Engineer: The target is a BACON domain-containing protein from a Rikenellaceae bacterium, possibly just one domain of it: MLASCYVEGPITLEKHFIEVDYNAQEVILKADEEILNFTYVSTESDADSIKQEYSSQTARIIENDWFKLILNRNNPYCVYVSLKENLSDKDRKLTVKVMRTIRNDYALIVQKREPVPRK

The starting binder is a nanobody: QVQLVESGGGSVQAGGSLRLSCAASGNIRDYVAVGWFRQAPGKEREGVAALRMLDLKPYYADSVKGRFTVSLDNAKNTVYLQMNSLKPEDTALYYCAAVERIYLGGYLRPDRYDYWGQGTQVTVSA

This is the structural model for those sequences.
Amino acid sequence: MLASCYVEGPITLEKHFIEVDYNAQEVILKADEEILNFTYVSTESDADSIKQEYSSQTARIIENDWFKLILNRNNPYCVYVSLKENLSDKDRKLTVKVMRTIRNDYALIVQKREPVPRK
Amino acid sequence: QVQLVESGGGSVQAGGSLRLSCAASGNIRDYVAVGWFRQAPGKEREGVAALRMLDLKPYYADSVKGRFTVSLDNAKNTVYLQMNSLKPEDTALYYCAAVERIYLGGYLRPDRYDYWGQGTQVTVSA
Repeated sequence: MLASCYVEGPITLEKHFIEVDYNAQEVILKADEEILNFTYVSTESDADSIKQEYSSQTARIIENDWFKLILNRNNPYCVYVSLKENLSDKDRKLTVKVMRTIRNDYALIVQKREPVPRK
Repeated sequence: QVQLVESGGGSVQAGGSLRLSCAASGNIRDYVAVGWFRQAPGKEREGVAALRMLDLKPYYADSVKGRFTVSLDNAKNTVYLQMNSLKPEDTALYYCAAVERIYLGGYLRPDRYDYWGQGTQVTVSA
């Protein structure tokens, strides 16, 4: 008897590291398999900053005061990432974990701080 | 690497209509934005209409608002530009473009798009 009859294949994101400038912008995390769920870790406190977290048969959305993450289940290969402008004095980091039932992958998104004028 | 192919161009009289199609070799929803651009002889390429793929919010140049409609047919993996009430000044080579990252507010800027089709000619006679 084979060791497992239903071995889930790996899930792989196209990019594992994305660095962007401080501007408000949208990027996409694309996987080679259907994403069933996702989680995140960021450099800012998660507690009172979450404005929206939904998970349903149509979408999963996590939004706080600087990012919005959307898995639209009618396009389940992508997590859309919307970033607000980074006017802080620090680079902002967001790790997104995409998941199937057992397998997962990670991407790190770094949004640079607003440049400080040289004078 | 995605390939974008425009079709539906042609010649029409002023007041006529055309529908342009943009077909993609990969999944068109793998992009954060898809846009239509045009270049008339002697002019710089300019934005006409675009879709923010997150929510399909459309953006239009002022010169085409109320006359042109951009849309997605997900089943056909195709973005359309419906052009109504065409004018001679709409005469141009029309391009489809797509991008995987875009600044908010940059949806009609040609310099924000990475992947381009070869274009389809639209000619509007008086």

How does it sit?

Analyst: Numbering runs sequentially along each chain, with no antibody scheme. The binder's CDR3 lies along target residues D21 to V27, its CDR2 meets E26, I70 and Y80, and its CDR1 reaches V27, K30, N74 and N75. Every structure and every gain, loss or tie here is computed, not measured.

Engineer: Taking that as the template, the design each mutant is built on and compared with, what does Y103→T do?

Analyst: It is predicted to weaken binding. This CDR3 tyrosine hydrogen-bonds to target D21 and packs against D21, N23 and Q25. Threonine probably cannot reach as far, though the mutant's placement is uncertain.

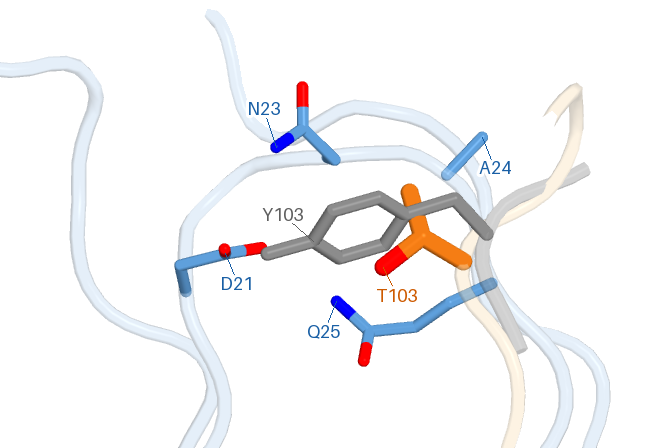
Y103→T beside target D21, N23, A24 and Q25, with the old side chain gray, the new one orange and target residues blue. In every panel, a dashed line is a polar contact in that particular model; some don't hold up in repeat predictions, and the text doesn't count them.

Engineer: And E100→K in CDR3?

Analyst: Predicted affinity decreases. The glutamate sits near target E14, so reversing its charge might seem helpful. That contact doesn't explain the loss, and the lysine cannot be placed reliably.

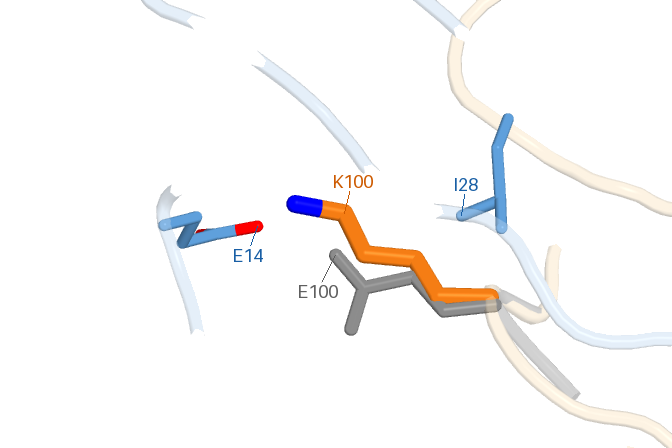
E100→K laid onto the template's pose, with target E14 and I28.

Engineer: What about L54→M + Y103→F?

Analyst: The pair is predicted to diminish binding. L54, in CDR2, rests on target I70 and Y80, while phenylalanine at 103 lacks the hydroxyl for bonding to D21. The pose is unresolved, and neither substitution can be blamed individually.

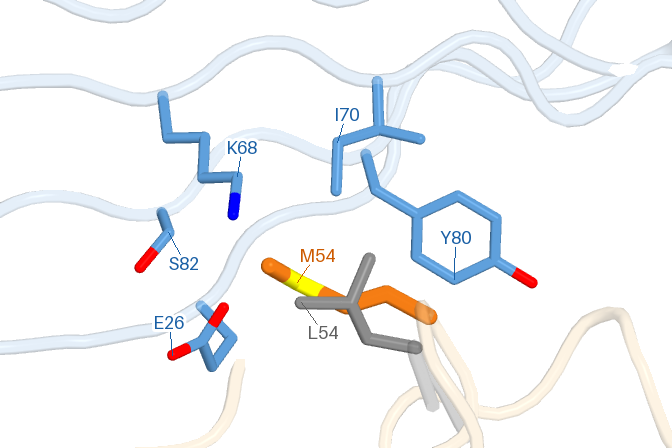
L54→M with target E26, K68, I70, Y80 and S82.

Engineer: How does I102→N fare?

Analyst: Predicted affinity falls sharply. I102 pairs backbone to backbone with target E26. Asparagine could do that too, so the side chain may help shape CDR3, but there is no trustworthy pose to confirm it.

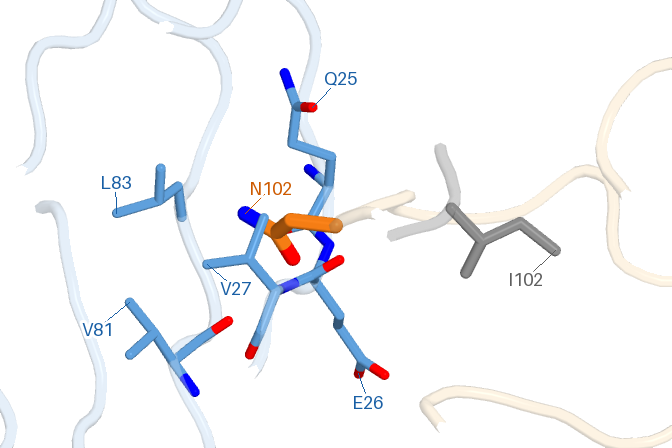
I102→N laid onto the template's pose, with target Q25, E26, V27, V81 and L83.

Engineer: And I102→V?

Analyst: This is predicted to weaken binding, though less severely. The docking is again uncertain. Valine stays hydrophobic and branched but is shorter, suggesting that both size and character matter here.

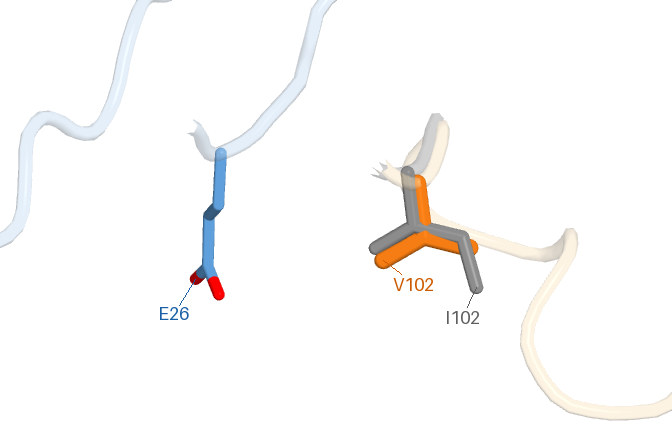
I102→V beside target E26.

Engineer: What happens with Y31→M in CDR1?

Analyst: Predicted affinity decreases steeply. Y31 only grazes target I28 and Y80, which hardly explains it. Its ring may support the binder's own loops, though no clear pose emerges.

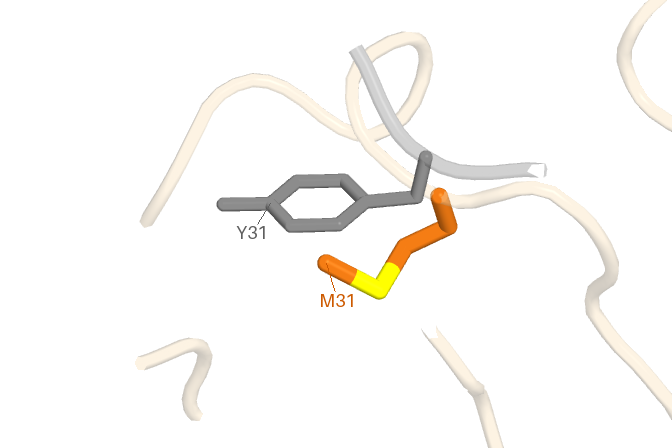
Y31→M, with no target residue close enough to draw.

Engineer: How about R101→S + Y103→S?

Analyst: Together they are predicted to diminish binding. R101 hydrogen-bonds to the target's backbone at position 19 and lies against V20 and V27. Two small serines probably leave CDR3 covering less surface, but their positions and separate effects are unknown.

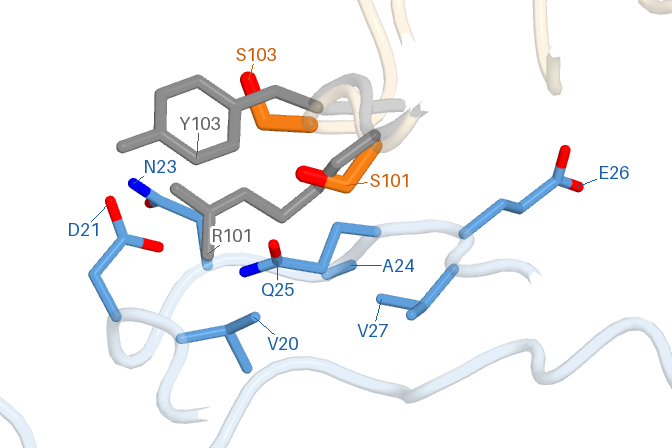
R101→S + Y103→S with target V20, D21 and N23 through V27.

Engineer: And R29→I + Y103→N?

Analyst: Predicted affinity falls. R29, in CDR1, hydrogen-bonds to target N74 and, through its backbone, to N75 and Y80. Isoleucine has no polar side chain, and asparagine removes the ring at 103. Either could matter, and the arrangement remains unsettled.

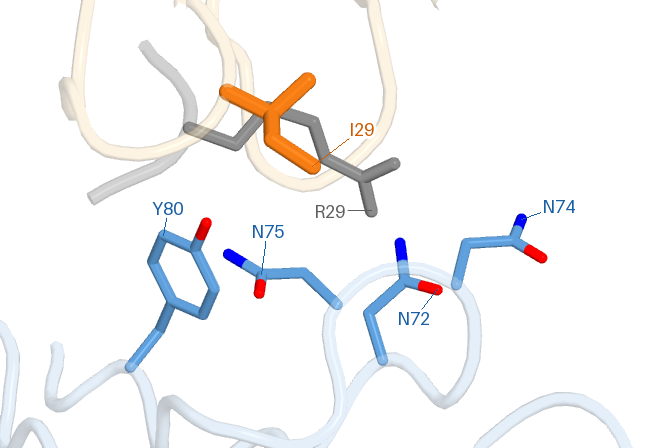
R29→I with target N72, N74, N75 and Y80.

Engineer: What does Y107→R do in CDR3?

Analyst: It is predicted to weaken binding. The tyrosine just brushes target E26. Arginine could in principle pair with that acid, but no dependable pose shows it, and the loss is unexplained.

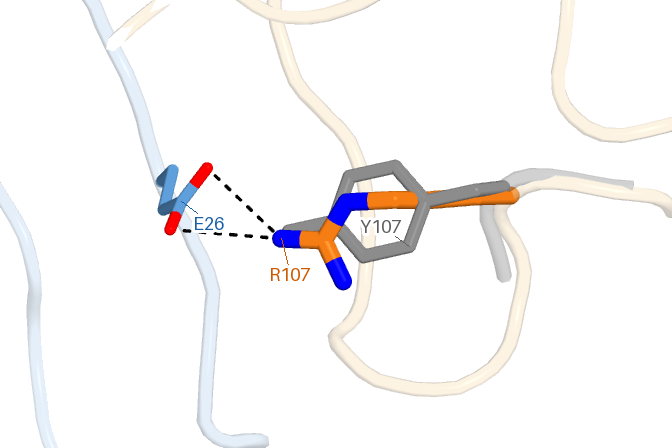
Y107→R beside target E26.

Engineer: What about L54→M alone?

Analyst: Predicted affinity rises greatly, making this the template. Methionine keeps leucine's packing on target I70 and Y80 and adds E26 and S82, probably because its longer, flexible chain fits the strand surface better. Target K30 also switches its salt bridge from binder D30 to E100. In hindsight, Y103→F looks responsible for the earlier pair's loss.

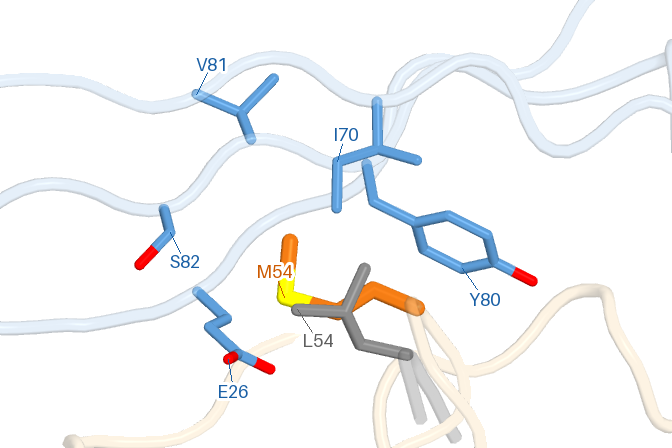
L54→M with target E26, I70, Y80, V81 and S82.

Engineer: And L104→I in CDR3?

Analyst: It is predicted to boost binding and is carried forward. Both residues bond backbone to backbone with target A24 and pack on A24, Q25 and E26, so the contacts don't explain the gain. Isoleucine's branching may favor an extended backbone.

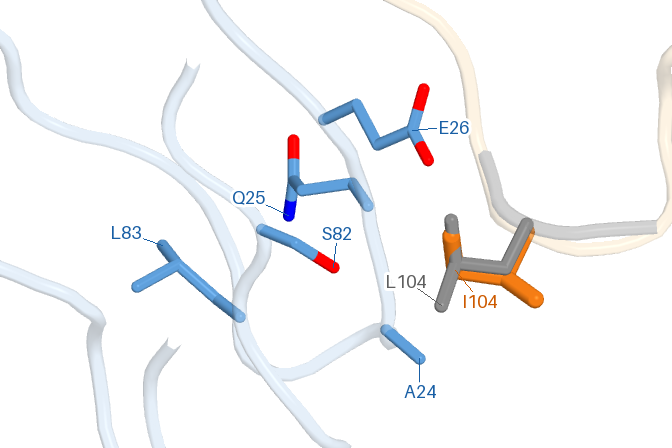
L104→I with target A24, Q25, E26, S82 and L83.

Engineer: How does E100→I fare?

Analyst: Predicted affinity falls a long way. The glutamate now packs and forms a salt bridge with target K30. The mutant's pose is doubtful, but neither isoleucine nor the earlier lysine can make that bridge, suggesting an acid belongs here.

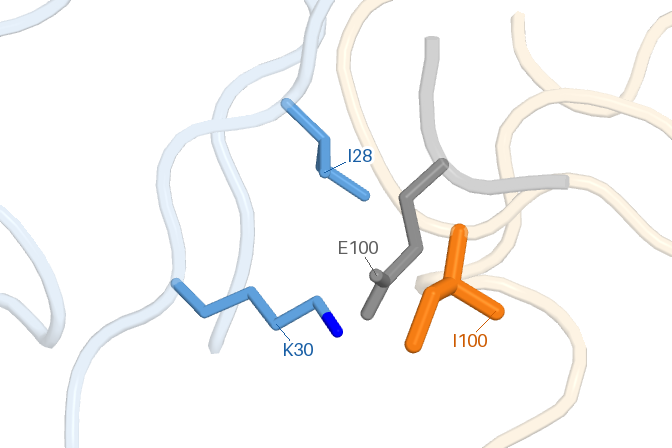
E100→I laid onto the template's pose, with target I28 and K30.

Engineer: And R52→Y in CDR2?

Analyst: It is predicted to weaken binding severely. The arginine lies against target E26 and forms a salt bridge with it. Losing that positive charge is the likely cause, although tyrosine's position is uncertain.

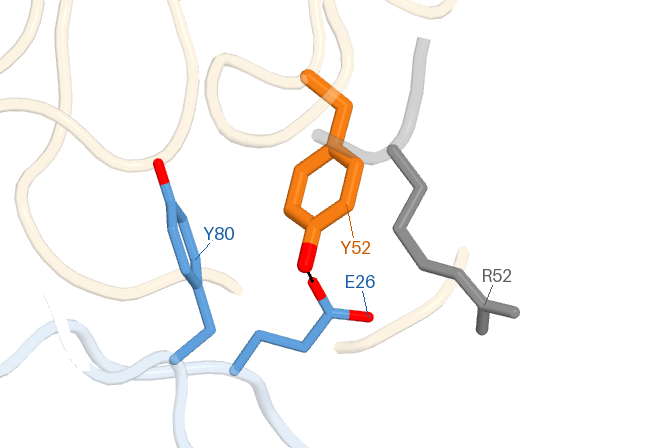
R52→Y with target E26 and Y80.

Engineer: What about R29→G + R101→Q?

Analyst: Predicted affinity increases, and both enter the template. Glycine gives up packing on target N75 but keeps the backbone hydrogen bonds to N75 and Y80. Glutamine hydrogen-bonds to target Q25 and packs on V27, as R101 does by this stage. Neither arginine seems essential, but the contacts don't reveal which change helps.

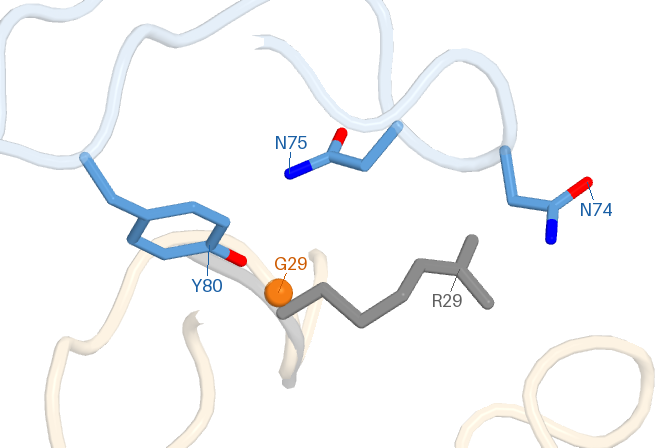
R29→G with target N74, N75 and Y80.

Engineer: What does M54→H do?

Analyst: It is predicted to diminish binding. Methionine now touches target E26, K68, I70, Y80 and S82. Histidine keeps I70 and Y80 and hydrogen-bonds to E26, while binder D30 gains contact with target C78. Packing on E26, K68 and S82 goes, suggesting the rigid ring fits less well.

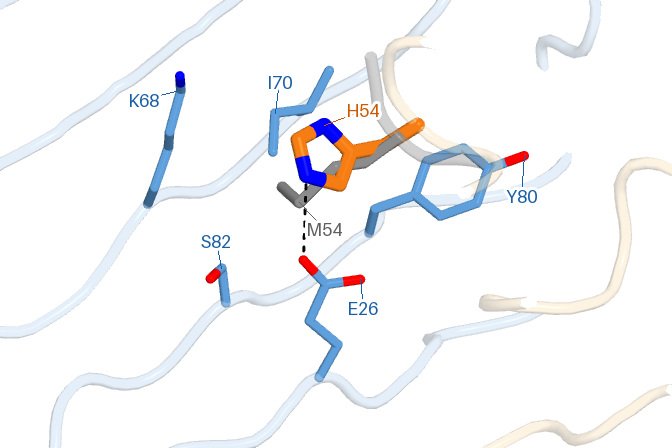
M54→H with target E26, K68, I70, Y80 and S82.

Engineer: And I102→V + Y103→L?

Analyst: Predicted affinity decreases sharply. Valine retains the backbone bond to target E26. Leucine still packs on target N23 and Q25 but loses all contact with D21, a plausible part of the cost.

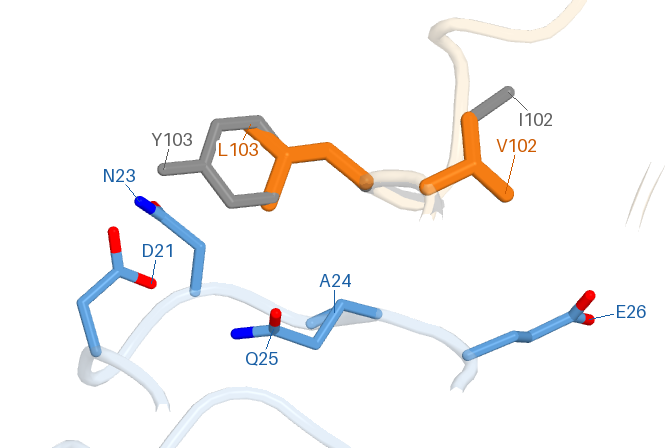
I102→V + Y103→L with target D21, N23, A24, Q25 and E26.

Engineer: What about Y103→L alone?

Analyst: Predicted affinity falls, though less than with the pair. Again target N23 and Q25 stay covered while D21 loses its hydrogen bond and packing. The pair's larger loss suggests valine at 102 adds its own penalty.

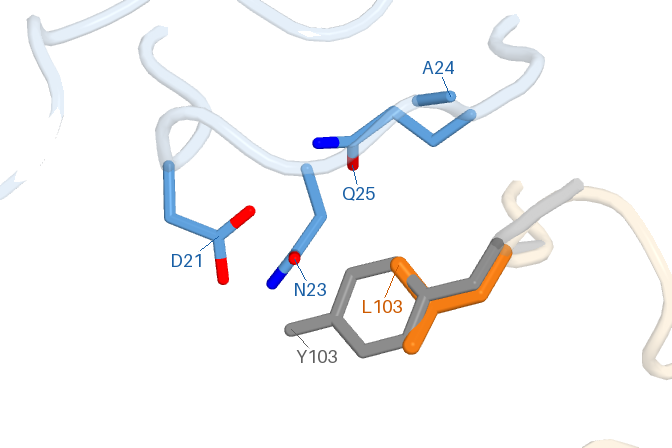
Y103→L with target D21, N23, A24 and Q25.

Engineer: Which design comes out best?

Analyst: The one carrying R29→G + L54→M + R101→Q + L104→I, with a confidently modelled interface and predicted affinity far above the start: QVQLVESGGGSVQAGGSLRLSCAASGNIGDYVAVGWFRQAPGKEREGVAALRMMDLKPYYADSVKGRFTVSLDNAKNTVYLQMNSLKPEDTALYYCAAVEQIYIGGYLRPDRYDYWGQGTQVTVSA

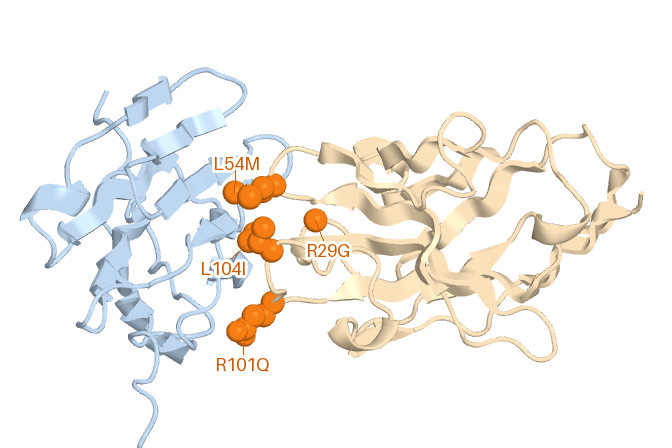
The final complex, target pale blue and binder pale orange, with side chains that differ from the start as orange spheres.

Engineer: So what does this target want from a binder?

Analyst: The predictions favor a CDR3 whose backbone pairs with target A24 and E26, with isoleucine at binder positions 102 and 104. Tyrosine at 103 offers both a ring for packing and a hydroxyl for target D21. Binder R52 and E100 supply opposite charges to target E26 and K30, and a flexible methionine at 54 spreads across the patch around target I70 and Y80. Glycine at 29 and glutamine at 101 are favored as a pair.

The predictions argue against shrinking binder 102 or making it polar, replacing Y103, putting histidine at 54, or removing either salt-bridging charge. They also favor keeping binder Y31 and Y107, however light their starting contacts look.